# Designing a minibinder against a bacterial IraD/Gp25-like domain-containing protein

The target is a bacterial IraD/Gp25-like domain-containing protein.

Target sequence: MTAFLGKGWRFPIKPNGRGGLDYAEGTDLIEQSIWLILSTSPGSRVMVPEFGCGIHDYVFASNTDRLRATIAAEVQRALVRFEPRIDVLSVRTRTSADSESTLLIHIDYRIRANNAFHNLVYPFFINEGEG

Starting binder sequence: MPKDYSLEEIKRALKEFEKVKPEEGKVFIRFLEKYGGKNSEFPSRILENFAKSHKPLRKAVKKVLGR

The two are predicted to dock like this:
């Protein structure tokens, strides 16, 4: 049952403030929404300029403990604001063992409609200025 | 300007990216394996979003996919 991918129906991206529709059982739709929120810079959507996540402002920052904590806070804030179908249980960031320029953002969440627990790992690449 | 790449095309672009950024490429390939499933539409949209802000990935996509 997938209404997201062009069946003529799409979930609203904005928080609805109350339980919402029963479409939240779609694990794939929620996961895709999370990826969309995190990969979008605020100001890039004309109709909803605040939509997105502020992590893209930090692509030039040094990979420090403070940066990693800041990234985690920004991710949590964005998901709480824009993905109302979940409860965000934790957001943790760590540097990839394979790359000092890659942060792995671990997100534990619960889908409110069915109380299912999920984990998602989102890669965030620090720009090194390569031209 | 359609951006619906097949899963194989996405893998080829990521392998080219891995030649330039080996560790970052491995992370992104693992993402594709974990979340891509059999449907390439979602991975294609994510690849576009990352390519907008990440020049080395954008160059790899253009080299392999001609776009």
């Amino acid at each position: 049952m997938t209404a997201f991918l062009g069946k003529g129906w799409r979930f609203p991206i904005k928080p609805n403030g109350r339980g919402g529709l029963d479409y939240a059982e779609g694990t794939d739709l929620i996961e895709q929404s999370i990826w969309l929120i995190l990969s979008t810079s605020p100001g890039s959507r004309v109709m909803v300029p605040e939509f997105g996540c502020g992590i893209h402002d930090y692509v030039f920052a040094s990979n420090t403990d403070r940066l990693r904590a800041t990234i985690a806070a920004e991710v949590q804030r964005a998901l709480v604001r824009f993905e109302p179908r979940i409860d965000v249980l934790s957001v943790r960031t760590r540097t990839s063992a394979d790359s000092e320029s890659t942060l792995l953002i671990h997100i534990d969440y619960r889908i409110r409609a069915n109380n299912a627990f999920h984990n998602l790992v989102y890669p965030f690449f620090i720009n090194e200025g390569e031209g | 300007m359609p951006k619906d790449y097949s899963l194989e095309e996405i893998k080829r672009a990521l392998k080219e990216f891995e030649k330039v950024k080996p560790e970052e490429g491995k992370v992104f390939i693992r993402f594709l394996e974990k979340y891509g499933g059999k449907n390439s539409e979602f991975p294609s949209r994510i690849l576009e979003n990352f390519a907008k802000s990440h020049k080395p990935l954008r160059k790899a996509v253009k080299k392999v996919l001609g776009r």

All structures and binding effects described here are computed predictions, and none has been measured.

## The binder's helices and the loop at position 21

Candidate 1 changes binder Tyr35 to His in helix 2 and Phe50 to Gln in helix 3, and is predicted to be tolerated, about level with the starting design, which serves as the reference. Both side chains become smaller and more polar. Neither design can be placed reliably on the target, so there are no contacts to compare.

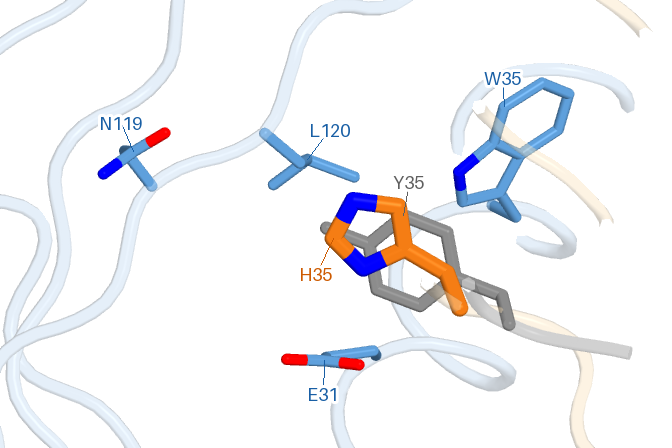
Binder Tyr35 to His, with the old binder laid onto the new pose, the old side chain gray, the new one orange, and target Glu31, Trp35, Asn119 and Leu120 blue. These views use one predicted model apiece and draw its polar contacts as dashes; a bond that most other predictions lack is treated as absent in the text.

Candidate 2, with Lys21 to Glu in the loop before helix 2 and Phe42 to Ser in helix 3, comes out about even in the prediction. Glu21 rests against target Asp98, an unpromising pairing of acids, while Ser42 finds no consistent partner. The reference stays.

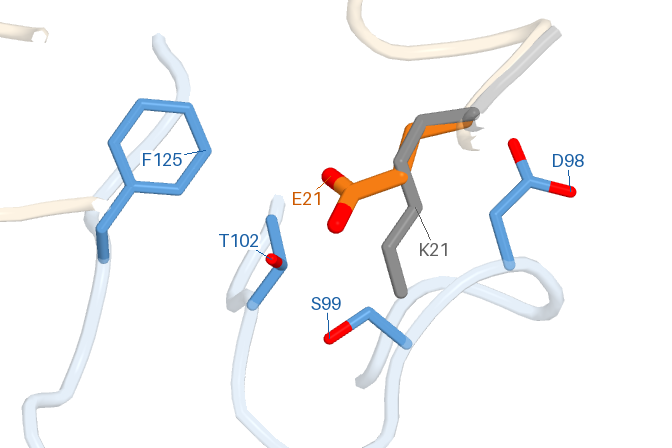
Binder Lys21 to Glu, overlaid on the new pose, with target Asp98, Ser99, Thr102 and Phe125.

Candidate 3 combines Phe28 to Asp in helix 2 with Phe50 to Ile, and is predicted to be damaging. There is no dependable pose to explain this. Losing both aromatic rings, one of them for a charge, may remove nonpolar surface needed for folding or docking.

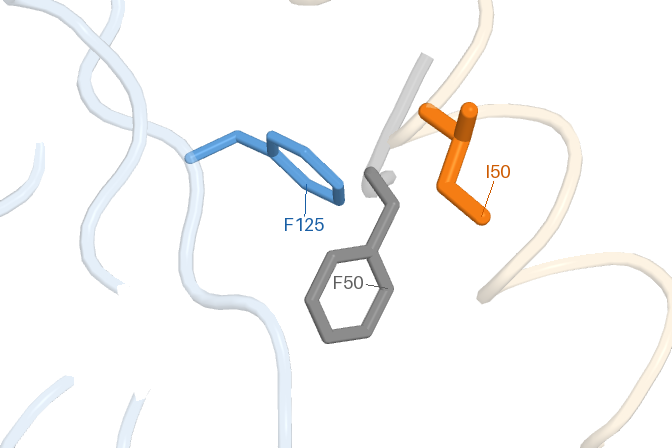
Binder Phe50 to Ile, overlaid on the new pose, with target Phe125.

Tyr35 to His returns in candidate 4, alongside Ala51 to Met in helix 3, and the pair is predicted to be neutral. Methionine adds flexible hydrophobic bulk, but the binder's placement remains uncertain.

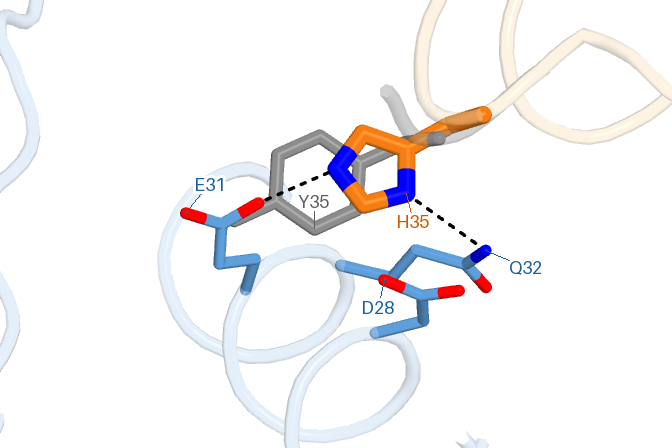
Binder Tyr35 to His, overlaid on the new pose, with target Asp28, Glu31 and Gln32.

Candidate 5 changes only Lys21 to Asn, which is predicted to be tolerated. The loop's positive charge appears to matter little in this background, where the docking is still unresolved.

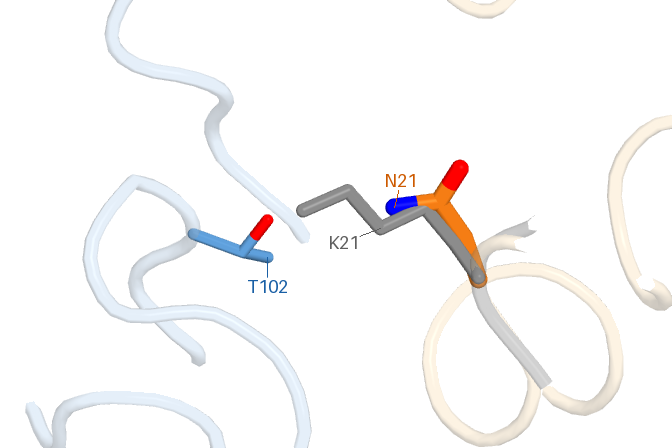
Binder Lys21 to Asn, overlaid on the new pose, with target Thr102.

With Glu8 to Asp in helix 1 and Lys59 to Arg in helix 4, candidate 6 comes out level in the prediction. Each change keeps its charge while altering side-chain length or shape, and no clear pose emerges.

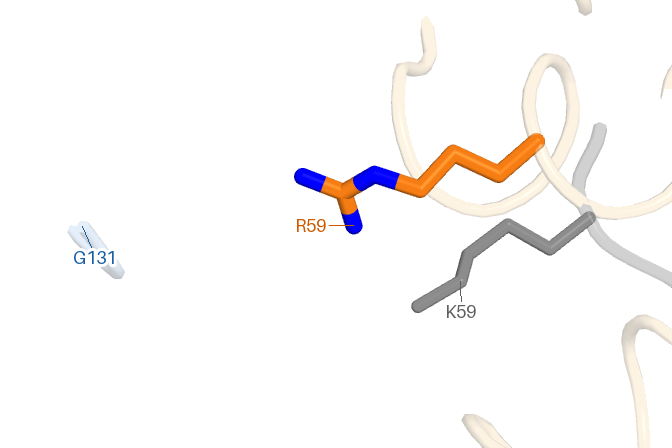
Binder Lys59 to Arg, with target Gly131.

Candidate 7, Ser53 to Gln at the end of helix 3, is predicted to make no real difference. Glutamine reaches farther than serine, but no target partner can be assigned to either with confidence.

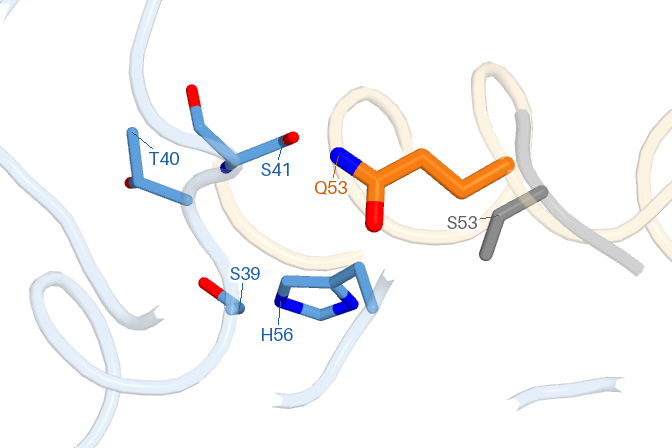
Binder Ser53 to Gln, with target Ser39, Thr40, Ser41 and His56.

Candidate 8 changes Glu23 to His in helix 2 and Ile46 to Trp in helix 3, and comes out behind in the prediction. The lost negative charge or the bulky new ring could be responsible; without a reliable pose, the cause stays open.

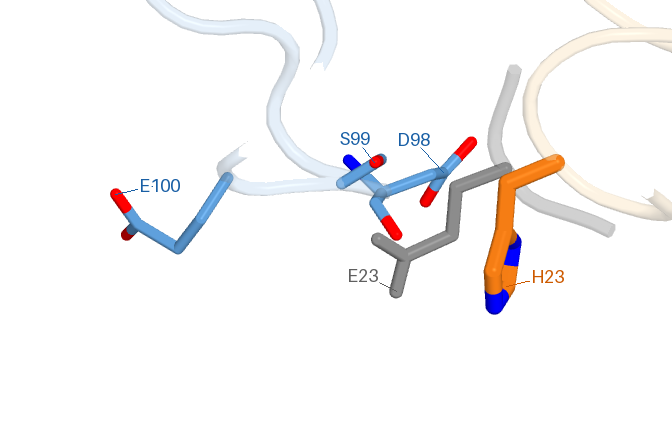
Binder Glu23 to His, with target Asp98, Ser99 and Glu100.

In candidate 9, Tyr35 to His together with Glu41 to Ala in helix 3 is predicted to be tolerated. Trading an acid for helix-friendly alanine does not settle the docking, and His35 brings no evident gain in any of its pairings.

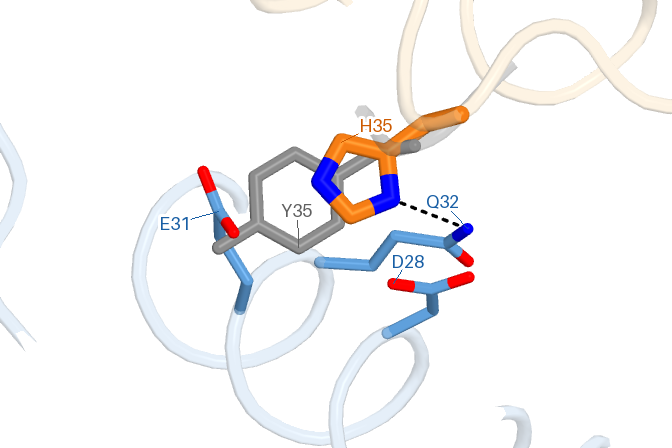
Binder Tyr35 to His, overlaid on the new pose, with target Asp28, Glu31 and Gln32.

Candidate 10 pairs Lys21 to Arg with Phe31 to Val in helix 2, and roughly ties the reference in the prediction. The loop keeps its charge while the helix loses an aromatic ring. The binding mode is again undefined.

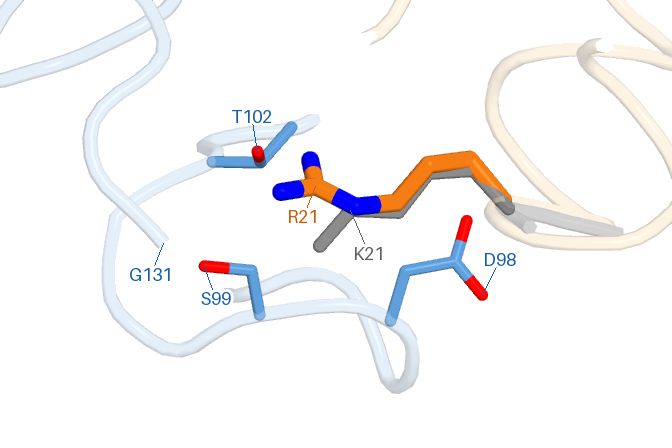
Binder Lys21 to Arg, overlaid on the new pose, with target Asp98, Ser99, Thr102 and Gly131.

Tyr35 to Val and Phe50 to Asp, in candidate 11, are together predicted to be damaging. No trustworthy contacts are available. Since His35 with Gln50 is tolerated, polarity at position 50 is an incomplete explanation. Aspartate's charge, or the modest helix-forming tendency of both new residues, may be the cost.

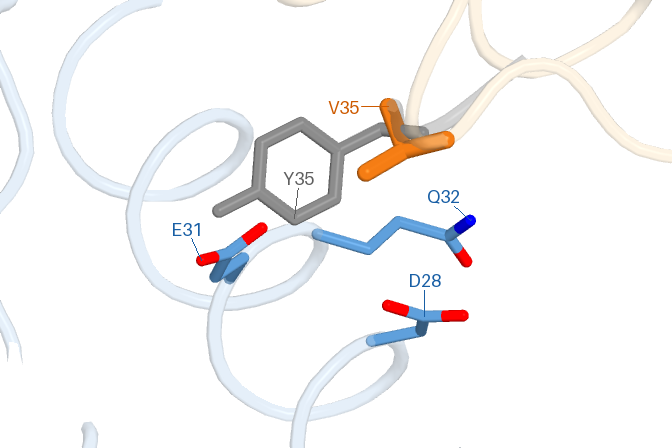
Binder Tyr35 to Val, overlaid on the new pose, with target Asp28, Glu31 and Gln32.

Candidate 12 changes Glu24 to Tyr and Phe31 to Leu, both in helix 2, and is predicted to be tolerated. One position gains a ring and the other loses one, without fixing the binder's placement. The starting design is still the reference, with no change carried forward.

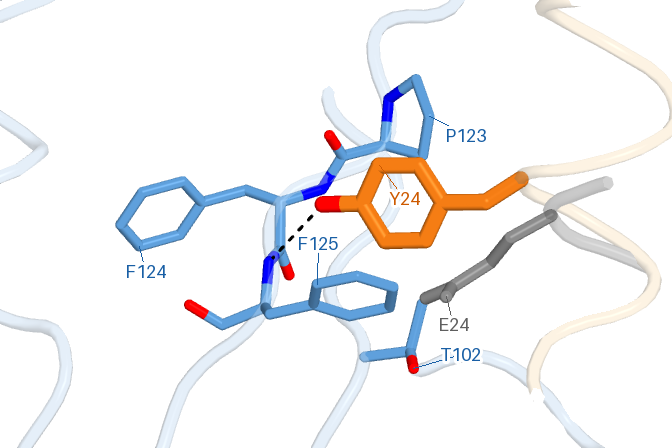
Binder Glu24 to Tyr, overlaid on the new pose, with target Thr102, Pro123, Phe124 and Phe125.

## Around target Ser39 and Phe125

Candidate 13 changes Asn49 to His in helix 3 and His54 to Ser in the following loop, and comes out far ahead in the prediction. Where the reference has no dependable placement, His49 now lies against target Ser39 and hydrogen-bonds to its backbone, and Ser54 sits against target Phe125.

The histidine ring may offer more packing surface than asparagine, while the small serine may let the loop approach the target's phenyl ring. Neither change is tested alone, so the gain belongs to the pair. Both are carried forward in the new reference.

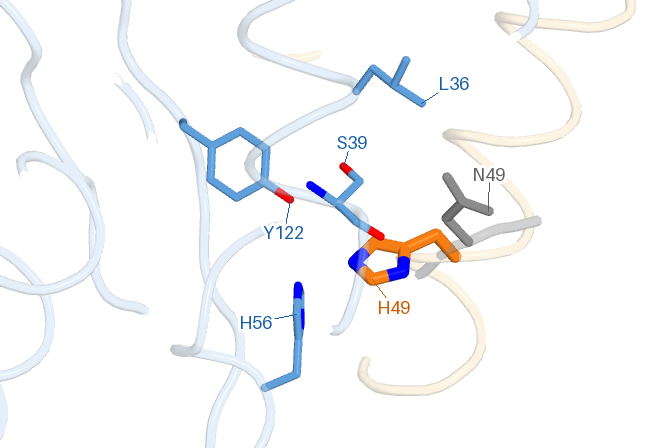
Binder Asn49 to His, with target Leu36, Ser39, His56 and Tyr122.

Candidate 14 adds Lys21 to Arg and Ser53 to Gln, which together are predicted to be strongly advantageous. Lys21 only grazes target Asp98 and Ser99, whereas Arg21 packs against Asp98, an acidic neighbor that suits its broad, positive tip. Likewise, Gln53 rests on target Phe125, which Ser53 hardly reaches.

Nearby, binder Pro22 and Glu23 give up packing against target Asp98. Binder Glu24 now meets target Ser96 and Asp98, and its backbone hydrogen-bonds to the latter. Gln53 alone and Arg21 with Val31 are both neutral in the starting design, so the benefit may need the two together, or the pose that comes with His49 and Ser54. This candidate becomes the reference.

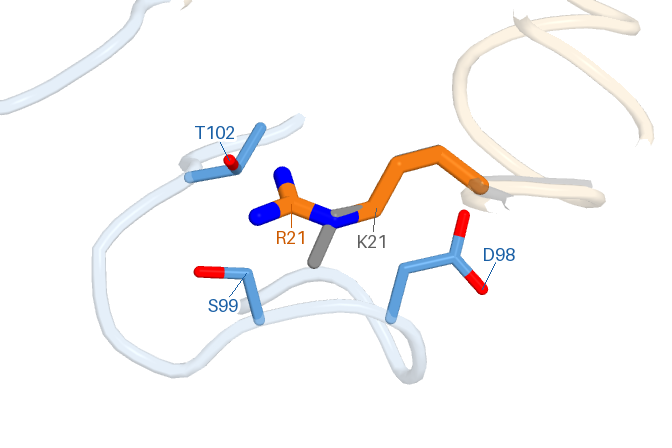
Binder Lys21 to Arg, with target Asp98, Ser99 and Thr102.

## Around target Trp35 and the Asp98 loop

Candidate 15, with Val27 to Glu in helix 2 and His49 back to Asn, comes out far behind in the prediction. Val27 fits against a nonpolar patch formed by target Trp35, Val121 and Pro123. Glu27 loses the tryptophan contact and leaves a carboxylate against the rest of the patch, where shedding water is probably costly. Asn49 keeps the hydrogen bond to the target Ser39 backbone, so that bond does not require histidine, but the packing there disappears.

The pose also shifts. Binder Phe17, Arg21 and Pro22 pick up target Phe125, Ser99 and Asp98 respectively, while Glu24 loses the contacts gained in candidate 14. Either change could contribute, and neither is kept.

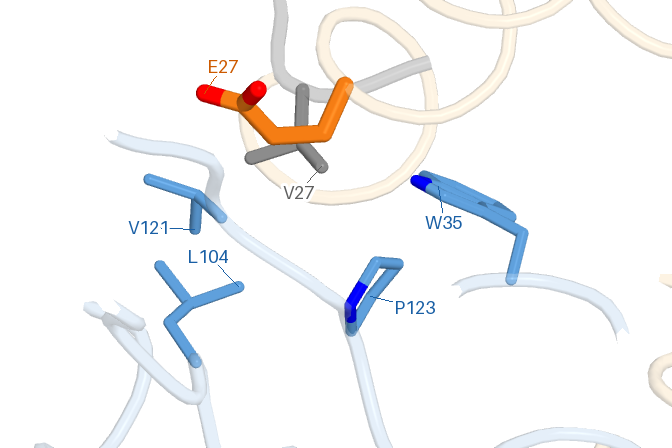
Binder Val27 to Glu, with target Trp35, Leu104, Val121 and Pro123.

Glu23 to Ser and Phe42 to Trp, in candidate 16, are together predicted to be severely damaging. Despite lying near the like charge of target Asp98, Glu23 forms a salt bridge with target Arg94, hydrogen-bonds to Ser96 and the Ala97 backbone, and touches Leu104. Short, neutral Ser23 loses these interactions, bonding only to Asp98 through its backbone and side chain.

Binder Phe42 nestles among target Phe11, Gln32, Trp35 and Leu36, but Trp42 retains only Gln32, which suggests that the larger ring fits poorly. New contacts from binder Tyr35 to target Asp28 and Glu31 do not make up for the losses, and the reference stands.

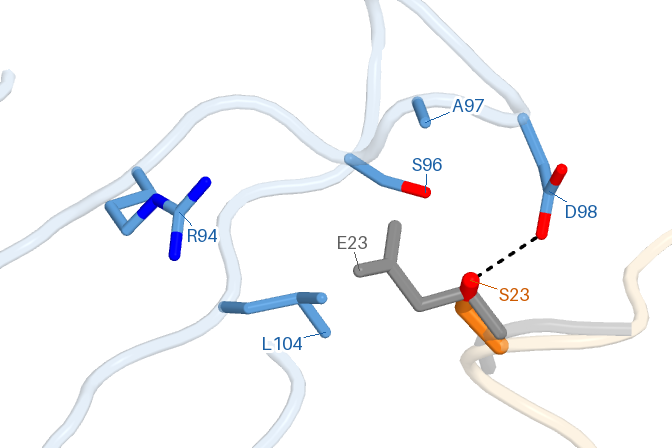
Binder Glu23 to Ser, with target Arg94, Ser96, Ala97, Asp98 and Leu104.

Candidate 17 changes Glu23 to Lys and Phe42 to Pro, and falls far behind in the prediction. The binder can no longer be placed reliably. Judging from the reference, lysine would bring a positive charge toward target Arg94 in place of the salt bridge. Proline would remove the ring beside target Trp35 and Leu36 and could distort helix 3. The two effects cannot be separated, and both changes are dropped.

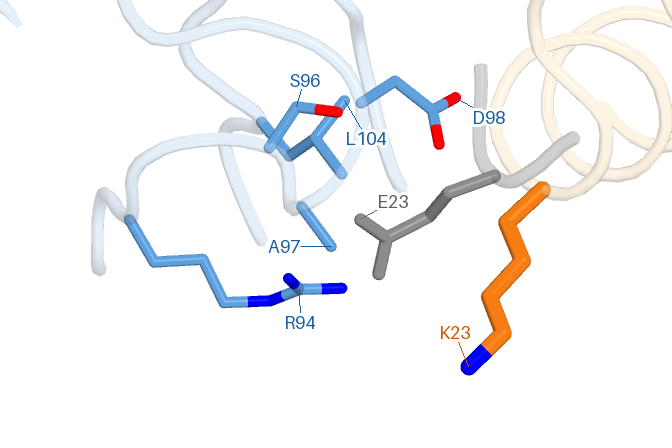
Binder Glu23 to Lys, with the candidate laid onto the reference pose and target Arg94, Ser96, Ala97, Asp98 and Leu104 drawn.

Candidate 18 changes only binder Tyr35 to Trp, which is predicted to be damaging. Both rings lie against target Gln32, and binder Arg30 even gains a hydrogen bond to target Asn119, so the contacts do not explain the setback. Tyrosine stays.

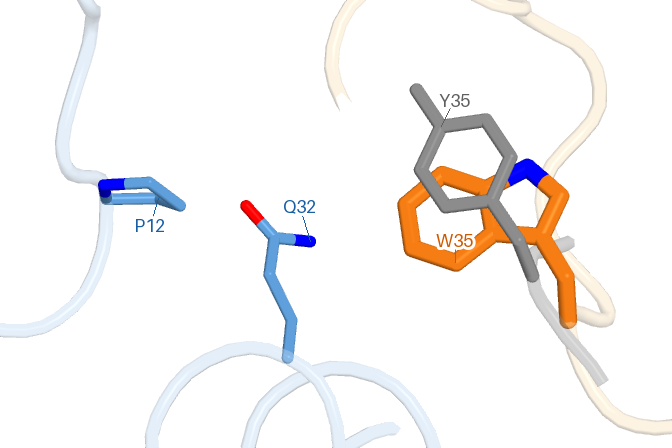
Binder Tyr35 to Trp, with target Pro12 and Gln32.

Candidate 19 changes only Glu24 to Ala, and comes out ahead in the prediction. Glu24 packs against and hydrogen-bonds to target Ser96 and Thr102, but also holds its negative charge close to target Asp98. Ala24 gives up those side-chain interactions, keeps the backbone hydrogen bond to Asp98, and touches target Phe125. Binder Phe17, Arg21 and Glu23 also gain packing against target Phe125, Ser99 and Asp98 respectively.

Relief of charge repulsion and a closer fit plausibly outweigh the lost hydrogen bonds. Ala24 is carried forward.

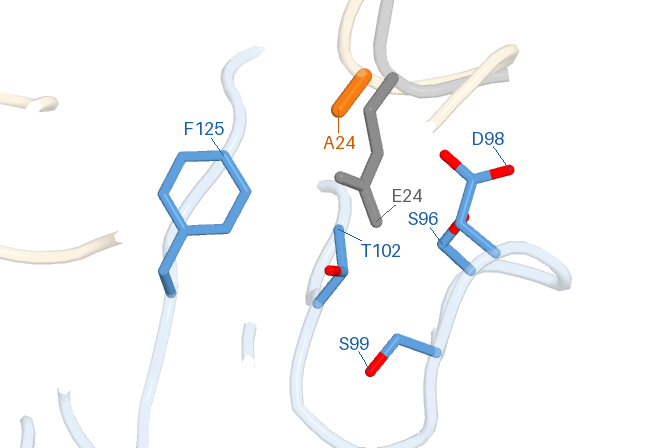
Binder Glu24 to Ala, with target Ser96, Asp98, Ser99, Thr102 and Phe125.

## The interface as a whole

Candidate 19 is the best design overall, far ahead of the start in the prediction and with a confidently modelled interface. It carries Lys21 to Arg, Glu24 to Ala, Asn49 to His, Ser53 to Gln and His54 to Ser.

Final binder sequence: MPKDYSLEEIKRALKEFEKVRPEAGKVFIRFLEKYGGKNSEFPSRILEHFAKQSKPLRKAVKKVLGR

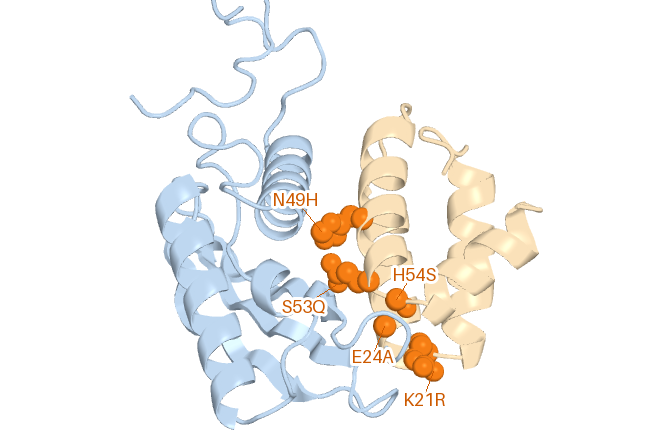
The final complex, with the target pale blue, the binder pale orange, and side chains that differ from the start as orange spheres.

The predictions favor a nonpolar binder face over target Trp35 and the stretch from Val121 to Phe125. Binder Val27, Phe28, Phe31, Phe42, Ile46 and Phe50 gather around the tryptophan, while binder Phe17, Ala24, Phe28, Phe50, Gln53 and Ser54 surround target Phe125. Many of these roles rest on the modelled structure alone, without an isolated change to confirm them.

Around that face, the favored design matches polar partners. Binder Glu23 pairs with target Arg94, and binder Arg30 and Lys34 pair with target Glu31. Binder Arg21 lies along the target's Asp98 loop and hydrogen-bonds to the backbone of Glu130 and Gly131. Binder His49 and Gln53 bond to the target backbone at Ser39 and Phe125, while positions 24 and 54 are small and uncharged.

The predictions disfavor glutamate at binder position 24, next to target Asp98, and tryptophan at binder position 35. On the evidence of paired changes, they also disfavor an acid at 27, 28 or 50, loss of the acid at 23, and tryptophan or proline in place of Phe42. Charge is favored only where it is precisely placed: the best design keeps the glutamate that reaches target Arg94 and sheds the one immediately beside it.